Student: How does a binder cover a site where hydrophobic side chains lie among both acidic and basic ones? The target is translation initiation factor IF-2 from Cyanophyceae, possibly a single domain of it.

Target sequence: MGFVDIAIADLAADYGVSVETVCAWCDRLGIRYTSPQTRLPLEDAKAIILALTTPAPANDQPDTPQS

Starting minibinder: SRSEREEMREIREAYREEGVDLDEFVRRHRERMMRSARRRIREAARRSPRALRDAMREVRADMALFMMMLRNIREEGRELVRELRRRHGGAAAD

The predicted pose of the binder on its target:
């Protein structure tokens, strides 16, 4: 059963960030994916959630554009 | 809502036909998550306010993942209900 895995696109939508932002975190964390529809195991999805909710250092990583 | 409760009843029945006790699966997963959360918070509170804050972030992430899993269960369950209606609809239409 694959319903425990979480798609990259769903993470992006739930946290109000772009798919590209989630994919960038996948790259940084060594998480493999092929498309926004790639379903991540819960362990990997959690790592991304923690990265998305960590206060960023000032610089270089702007907030996700709203427009 | 009343419509969502009726849909969930159908989904539970569909999973039961496939040999899955959905309520037990969800209850077991929730209990594991809550036990882990209590342990993390207790251990972190002994260490520092900073450790406690980090543990709370992890607990919130686990809760968010649990809610996403419930959504996936509903979506897969809807597919299963449609498939079972197709199978039983031929018989029940009589």
């Amino acid at each position: 059963m694959g319903f425990v895995d979480i798609a990259i696109a769903d993470l992006a939508a739930d946290y109000g960030v772009s798919v590209e932002t989630v994919c960038a975190w996948c790259d940084r964390l060594g998480i493999r994916y092929t498309s926004p529809q790639t379903r991540l195991p819960l362990e990997d999805a959690k790592a991304i959630i923690l990265a998305l909710t960590t206060p960023a250092p000032a610089n270089d990583q702007p907030d996700t554009p709203q427009s | 809502s009343r419509s969502e409760r009726e849909e969930m009843r159908e989904i539970r029945e569909a999973y039961r036909e496939e040999g899955v006790d959905l309520d037990e699966f969800v209850r077991r997963h929730r209990e594991r998550m809550m036990r882990s959360a209590r342990r993390r918070i207790r251990e972190a509170a002994r260490r520092s306010p900073r450790a406690l804050r980090d543990a709370m972030r992890e607990v919130r992430a686990d809760m968010a993942l649990f809610m996403m899993m419930l959504r996936n269960i509903r979506e897969e369950g809807r597919e299963l209900v449609r498939e079972l209606r197709r199978r039983h609809g031929g018989a029940a239409a009589d």

Tutor: It has to bury the greasy groups while giving the charges partners or access to water. This 94-residue binder mainly uses its third helix, which meets the target's helices and N-terminal loop. Structures and binding effects alike are computed, and none is tested experimentally. Each mutant is made from the baseline, the best binder so far, and compared with it.

Student: How do Tyr15 to Phe and Met68 to Trp affect the favourability of binding?

Tutor: It is predicted to go down. Binder Tyr15, in helix 1, touches target Phe3, while Met68, in helix 3, nestles among the target's Ile6, Leu11, Asp14 and Tyr15. A rigid indole may fit there less well than flexible methionine, but the mutant has no reliable pose, and either substitution could be responsible.

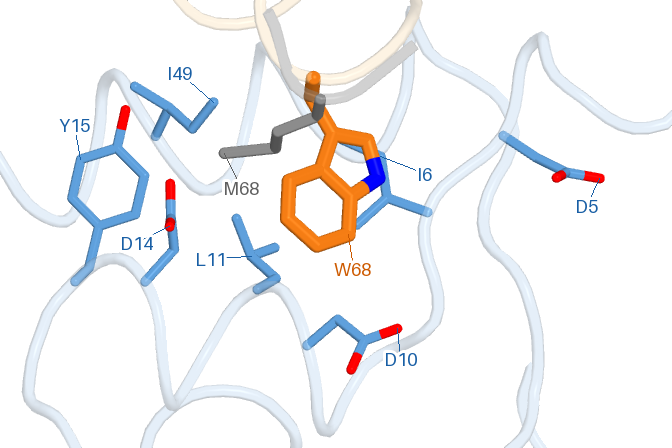
Met68 to Trp, with the old side chain gray, the new one orange, and target residues including Ile6, Leu11, Asp14 and Tyr15 blue. In every panel, a dashed line is a polar contact in that particular model; the text counts only contacts that most of the models share.

Student: My colleague thinks Asp62 to Gln, Leu65 to Ser and Met69 to Leu together weaken binding. Is that so?

Tutor: Yes, predicted binding is far weaker. Along helix 3, Asp62 forms a salt bridge with target Lys46, Leu65 rests against target Leu42, Ala45, Lys46 and Ile49, and Met69 meets target Val4. The new contacts are uncertain, but giving up both a charge and a hydrophobic anchor is plausibly costly.

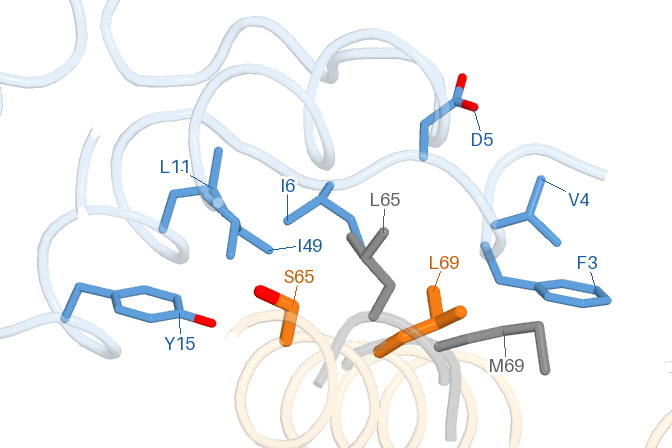
Leu65 to Ser and Met69 to Leu, overlaid on the earlier pose near target Val4, Ile6 and Ile49.

Student: Will Phe25 to Leu, Leu65 to Ile and Arg71 to Lys let the binder engage more strongly?

Tutor: No, less strongly in the model, with no dependable placement. In the baseline, Phe25 of helix 2 touches target Phe3, and Arg71 of helix 3 pairs with target Asp14. The substitutions preserve hydrophobicity or charge, which suggests that shape matters at one or more of these positions.

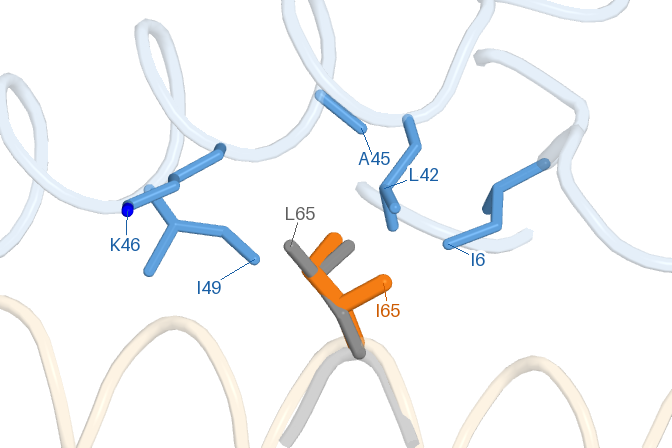
Leu65 to Ile beside target Leu42, Ala45, Lys46 and Ile49.

Student: What happens to binding with Leu65 to Arg and Asn72 to Leu?

Tutor: Its computed favourability falls sharply, leaving the pose unresolved. Asn72, in helix 3, hydrogen-bonds to the backbone of target Phe3 and Asp5, which a leucine side chain cannot do. Arginine also brings positive charge to a largely hydrophobic patch beside target Lys46. Either could hurt.

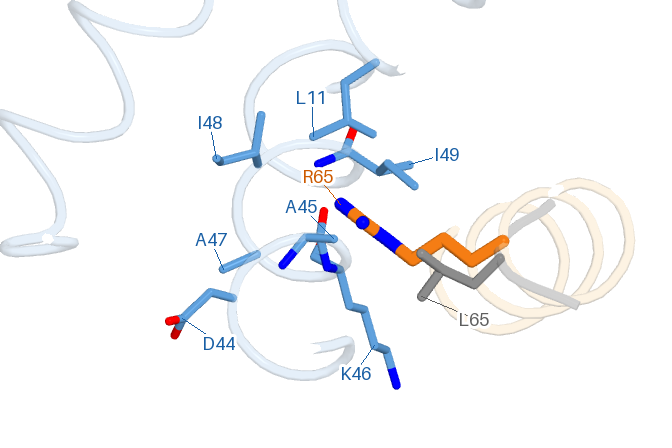
Leu65 to Arg, overlaid on the earlier pose near target Ala45, Lys46 and Ile49.

Student: Would my colleague be right to expect poorer binding from Arg57 to Lys, Met69 to Phe and Arg71 to Glu?

Tutor: Yes, much poorer by prediction. Arg57, in helix 3, hydrogen-bonds to target Thr53 and the backbone of target Leu50, and lysine may not reproduce that. Glu71 would face target Asp14 with a like charge. Without a trustworthy pose, these remain guesses about a combined effect.

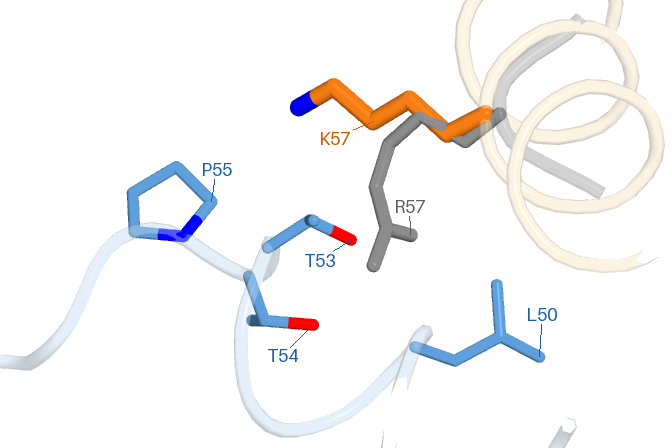
Arg57 to Lys, overlaid on the earlier pose near target Leu50, Thr53 and Thr54.

Student: Will Asp62 to Glu with Met68 to Ala give a stronger hold?

Tutor: No, the expected hold is far weaker, and its geometry unclear. Glutamate keeps the charge that pairs with target Lys46 but changes its reach. Alanine is probably too short to fill methionine's place against target Ile6, Leu11 and Tyr15.

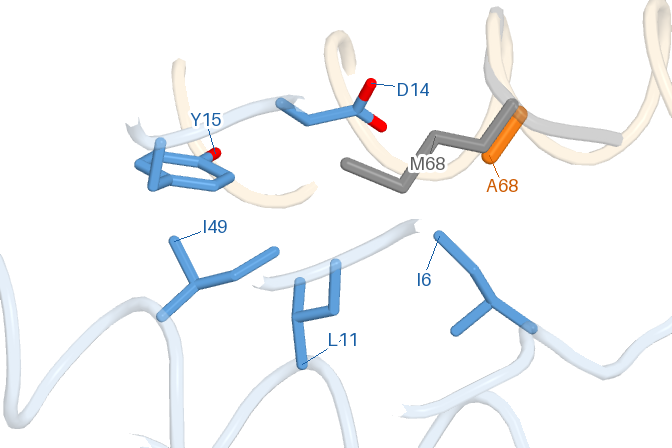
Met68 to Ala beside target Ile6, Leu11, Asp14 and Tyr15.

Student: How does Glu75 to Arg affect the favourability of binding?

Tutor: It goes up in the prediction. Glu75, in helix 3, has no steady partner on the target, whereas Arg75 forms a salt bridge with target Asp10. Reversing the charge apparently puts an unused position to work beside an acidic stretch. This mutant becomes the baseline.

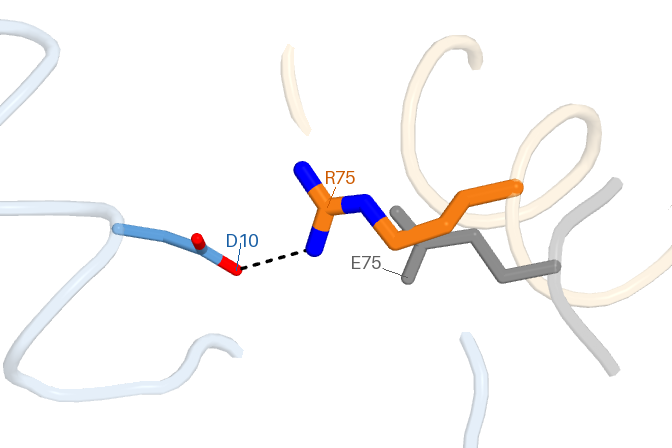
Glu75 to Arg beside target Asp10.

Student: My colleague suspects that Ala61 to Tyr, Asp62 to Asn and Arg71 to Gln weaken binding. Do you agree?

Tutor: Yes, the predicted loss is large, and no clear pose emerges. Ala61, in helix 3, lies against target Ile49 and Leu50, where tyrosine may not fit. The two neutral amides also cannot maintain the salt bridges to target Lys46 and Asp14.

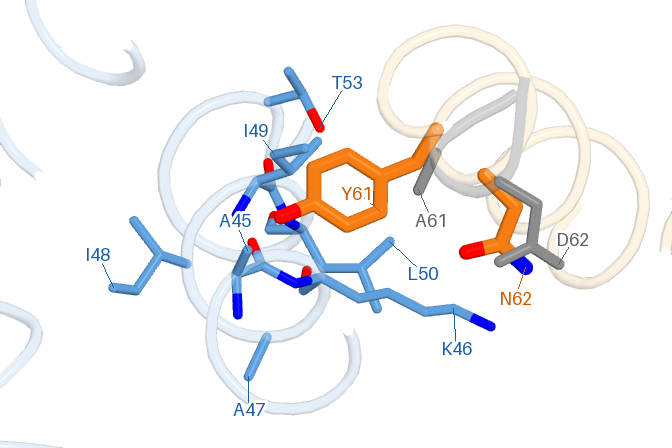
Ala61 to Tyr and Asp62 to Asn, overlaid on the earlier pose near target Lys46, Ile49 and Leu50.

Student: Will Leu65 to Ile and Asn72 to Tyr strengthen engagement?

Tutor: No, modelled engagement is much weaker. Isoleucine branches nearer the backbone and may sit awkwardly against target Ala45, Lys46 and Ile49. Tyrosine is unlikely to reproduce the small amide's hydrogen bonds to the target loop. Neither idea can be checked, since the mutant's placement is uncertain.

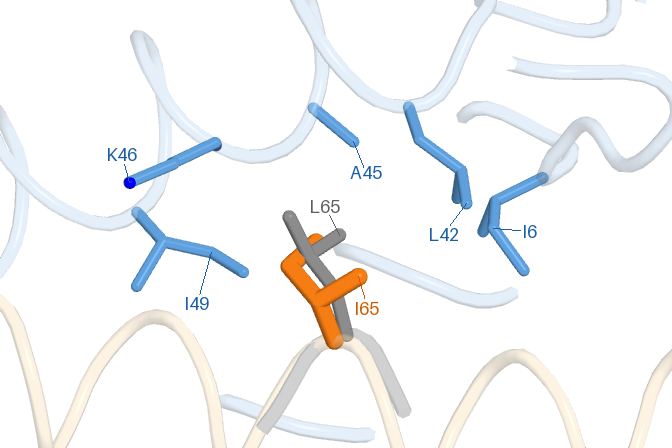
Leu65 to Ile among target Ile6, Leu42, Ala45, Lys46 and Ile49.

Student: What does Ala61 to Tyr do alone?

Tutor: Predicted binding becomes far less favourable, even with the charged residues retained. There is no reliable pose to inspect, but a ring in place of a methyl group probably crowds target Ile49 and Leu50.

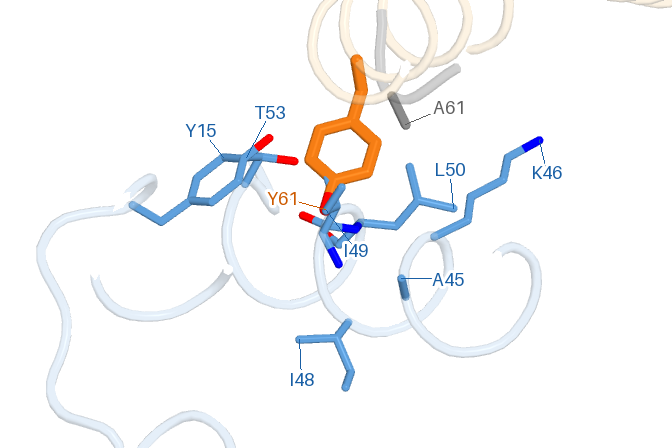
Ala61 to Tyr, overlaid on the earlier pose near target Ile49, Leu50 and Thr53.

Student: Is my colleague right that the Glu58 to Leu mutant binds more poorly?

Tutor: Yes, far more poorly in the model, with no settled arrangement. Glu58, in helix 3, both lies against target Lys46 and pairs with its charge. Leucine could offer only the packing, so the carboxylate seems important even with binder Asp62 nearby.

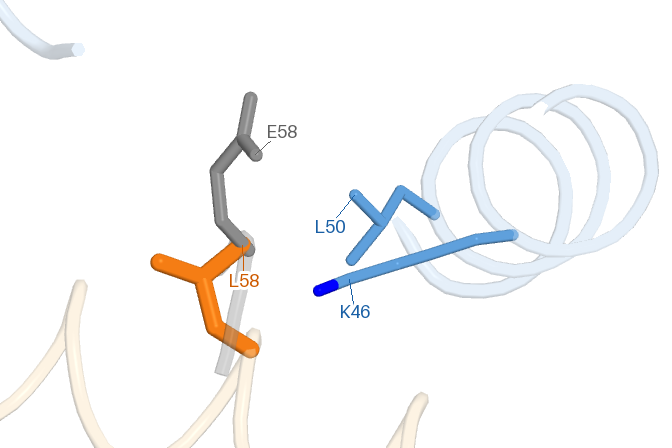
Glu58 to Leu beside target Lys46 and Leu50.

Student: Will Ala61 to Asn let the binder engage more strongly?

Tutor: No, it is predicted to engage far less strongly. Its contacts are unresolved, but asparagine adds bulk and polarity opposite target Ile49 and Leu50. Together with the tyrosine result, this suggests a tight spot suited to a small nonpolar residue.

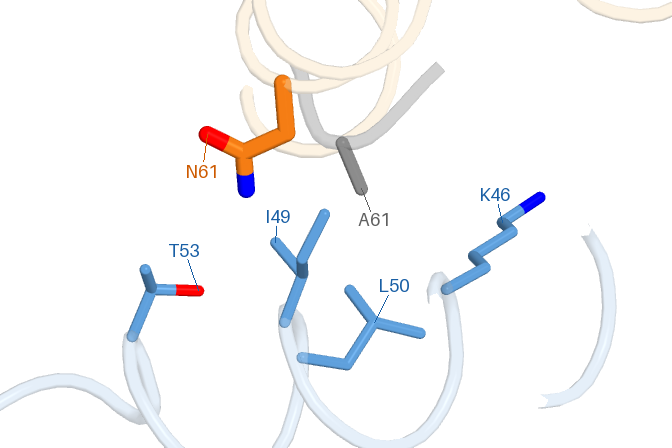
Ala61 to Asn, overlaid on the earlier pose near target Ile49 and Leu50.

Student: How does binding respond to Met69 to Phe and Arg75 to His?

Tutor: Its computed favourability drops steeply, and the pose is doubtful. Histidine is shorter than arginine and mostly neutral, so the bridge to target Asp10 probably goes. Phenylalanine may also fit poorly against target Val4, though it is never tried alone.

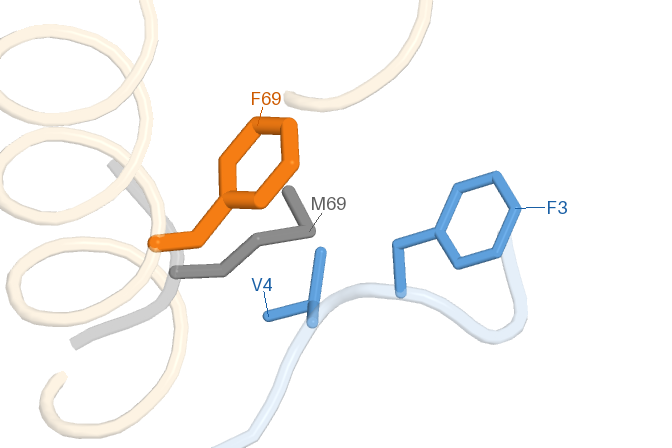
Met69 to Phe beside target Phe3 and Val4.

Student: My colleague expects weaker binding from Glu13 to Arg, Val20 to Phe and Arg60 to Met. What is your view?

Tutor: No, predicted binding is stronger. Val20, in a binder loop, makes no lasting target contact, but Phe20 reaches target Phe3. Positions 13 and 60, in helices 1 and 3, lack steady target contacts before and after. Added aromatic packing is the likeliest explanation, though it is not isolated. All three substitutions join the baseline.

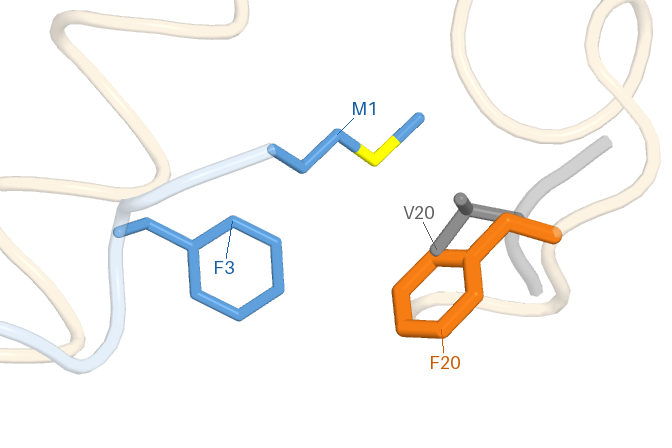
Val20 to Phe beside target Met1 and Phe3.

Student: Will Leu22 to Ala and Arg40 to Ile strengthen engagement?

Tutor: Yes, the model favours this mutant, and both helix 2 substitutions carry forward. Arg40 sits near target Lys46, positive against positive, while Ile40 makes no steady target contact. Neither residue at position 22 does either. Relief of repulsion may explain the gain, although the pair's effects cannot be separated.

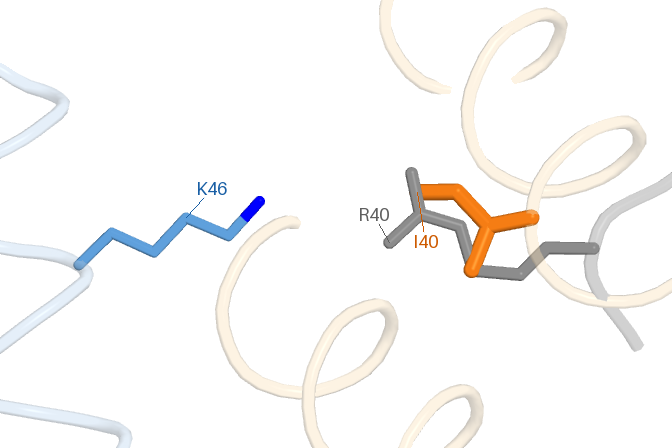
Arg40 to Ile near target Lys46.

Student: How is the favourability of binding affected by Leu65 to Ile with Met68 to Asn?

Tutor: It is predicted to fall greatly. Ile65 still meets target Leu42, Lys46 and Ile49 but loses Ala45. Asn68 keeps target Ile6 and gains a hydrogen bond to the backbone of target Asp5, yet gives up target Leu11, Asp14 and Tyr15. The new bond apparently cannot repay the lost packing.

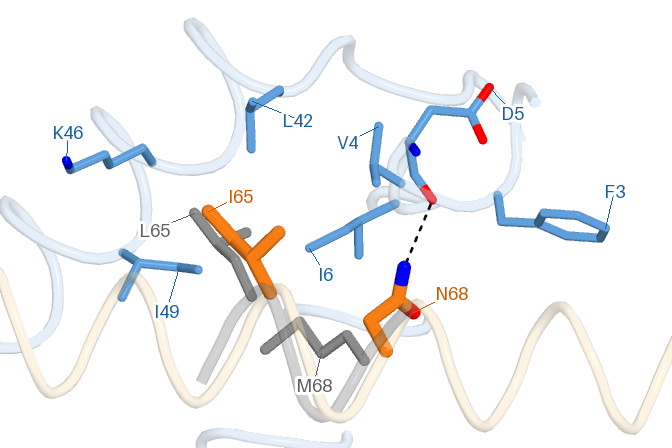
Leu65 to Ile and Met68 to Asn near target Asp5, Ile6, Leu42, Lys46 and Ile49.

Student: Do Arg2 to Leu and Ala44 to Gly weaken binding, as my colleague thinks?

Tutor: No, predicted binding is comparable. These positions, in helices 1 and 2, have no persistent target contact in either version. The baseline stays as it is.

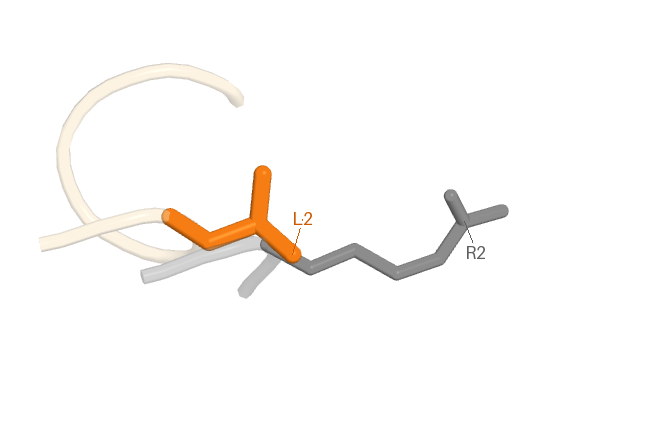
Arg2 to Leu, with no target residue close enough to be drawn.

Student: Which design is best overall?

Tutor: The one carrying Glu13 to Arg, Val20 to Phe, Leu22 to Ala, Arg40 to Ile, Arg60 to Met and Glu75 to Arg. It is predicted to bind far better than the start, with a confidently modelled interface.

Final sequence: SRSEREEMREIRRAYREEGFDADEFVRRHRERMMRSARRIIREAARRSPRALRDAMREVMADMALFMMMLRNIRREGRELVRELRRRHGGAAAD

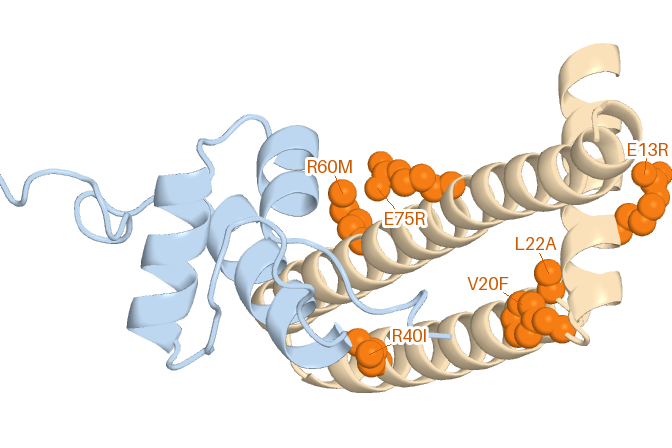
The final complex, with the target pale blue, the binder pale orange, and side chains that differ from the start as orange spheres.

Student: So what does this target want from a binder?

Tutor: The predictions favour a closely fitted nonpolar face on helix 3: small Ala61 against target Ile49 and Leu50, Leu65 against target Leu42, Ala45 and Ile49, and flexible Met68 against target Ile6, Leu11 and Tyr15. Around target Phe3, they favour the binder's aromatic Tyr15, Phe20 and Phe25 alongside Met69 and Ile73, with the Asn72 amide bonding to the target loop's backbone.

Complementary charges border this face. In the final model, binder Glu58 and Asp62 pair with target Lys46, Arg71 with target Asp14, Arg75 with target Asp10, and Glu76 with target Arg39, while Arg57 hydrogen-bonds to target Thr54.

Single substitutions give the clearest support for an acid at binder position 58, alanine at 61 and arginine at 75. Less directly, the combined mutants argue against reshaping Leu65, swapping Met68 for something bulky, tiny or polar, removing the Asn72 amide, or placing positive charge near target Lys46.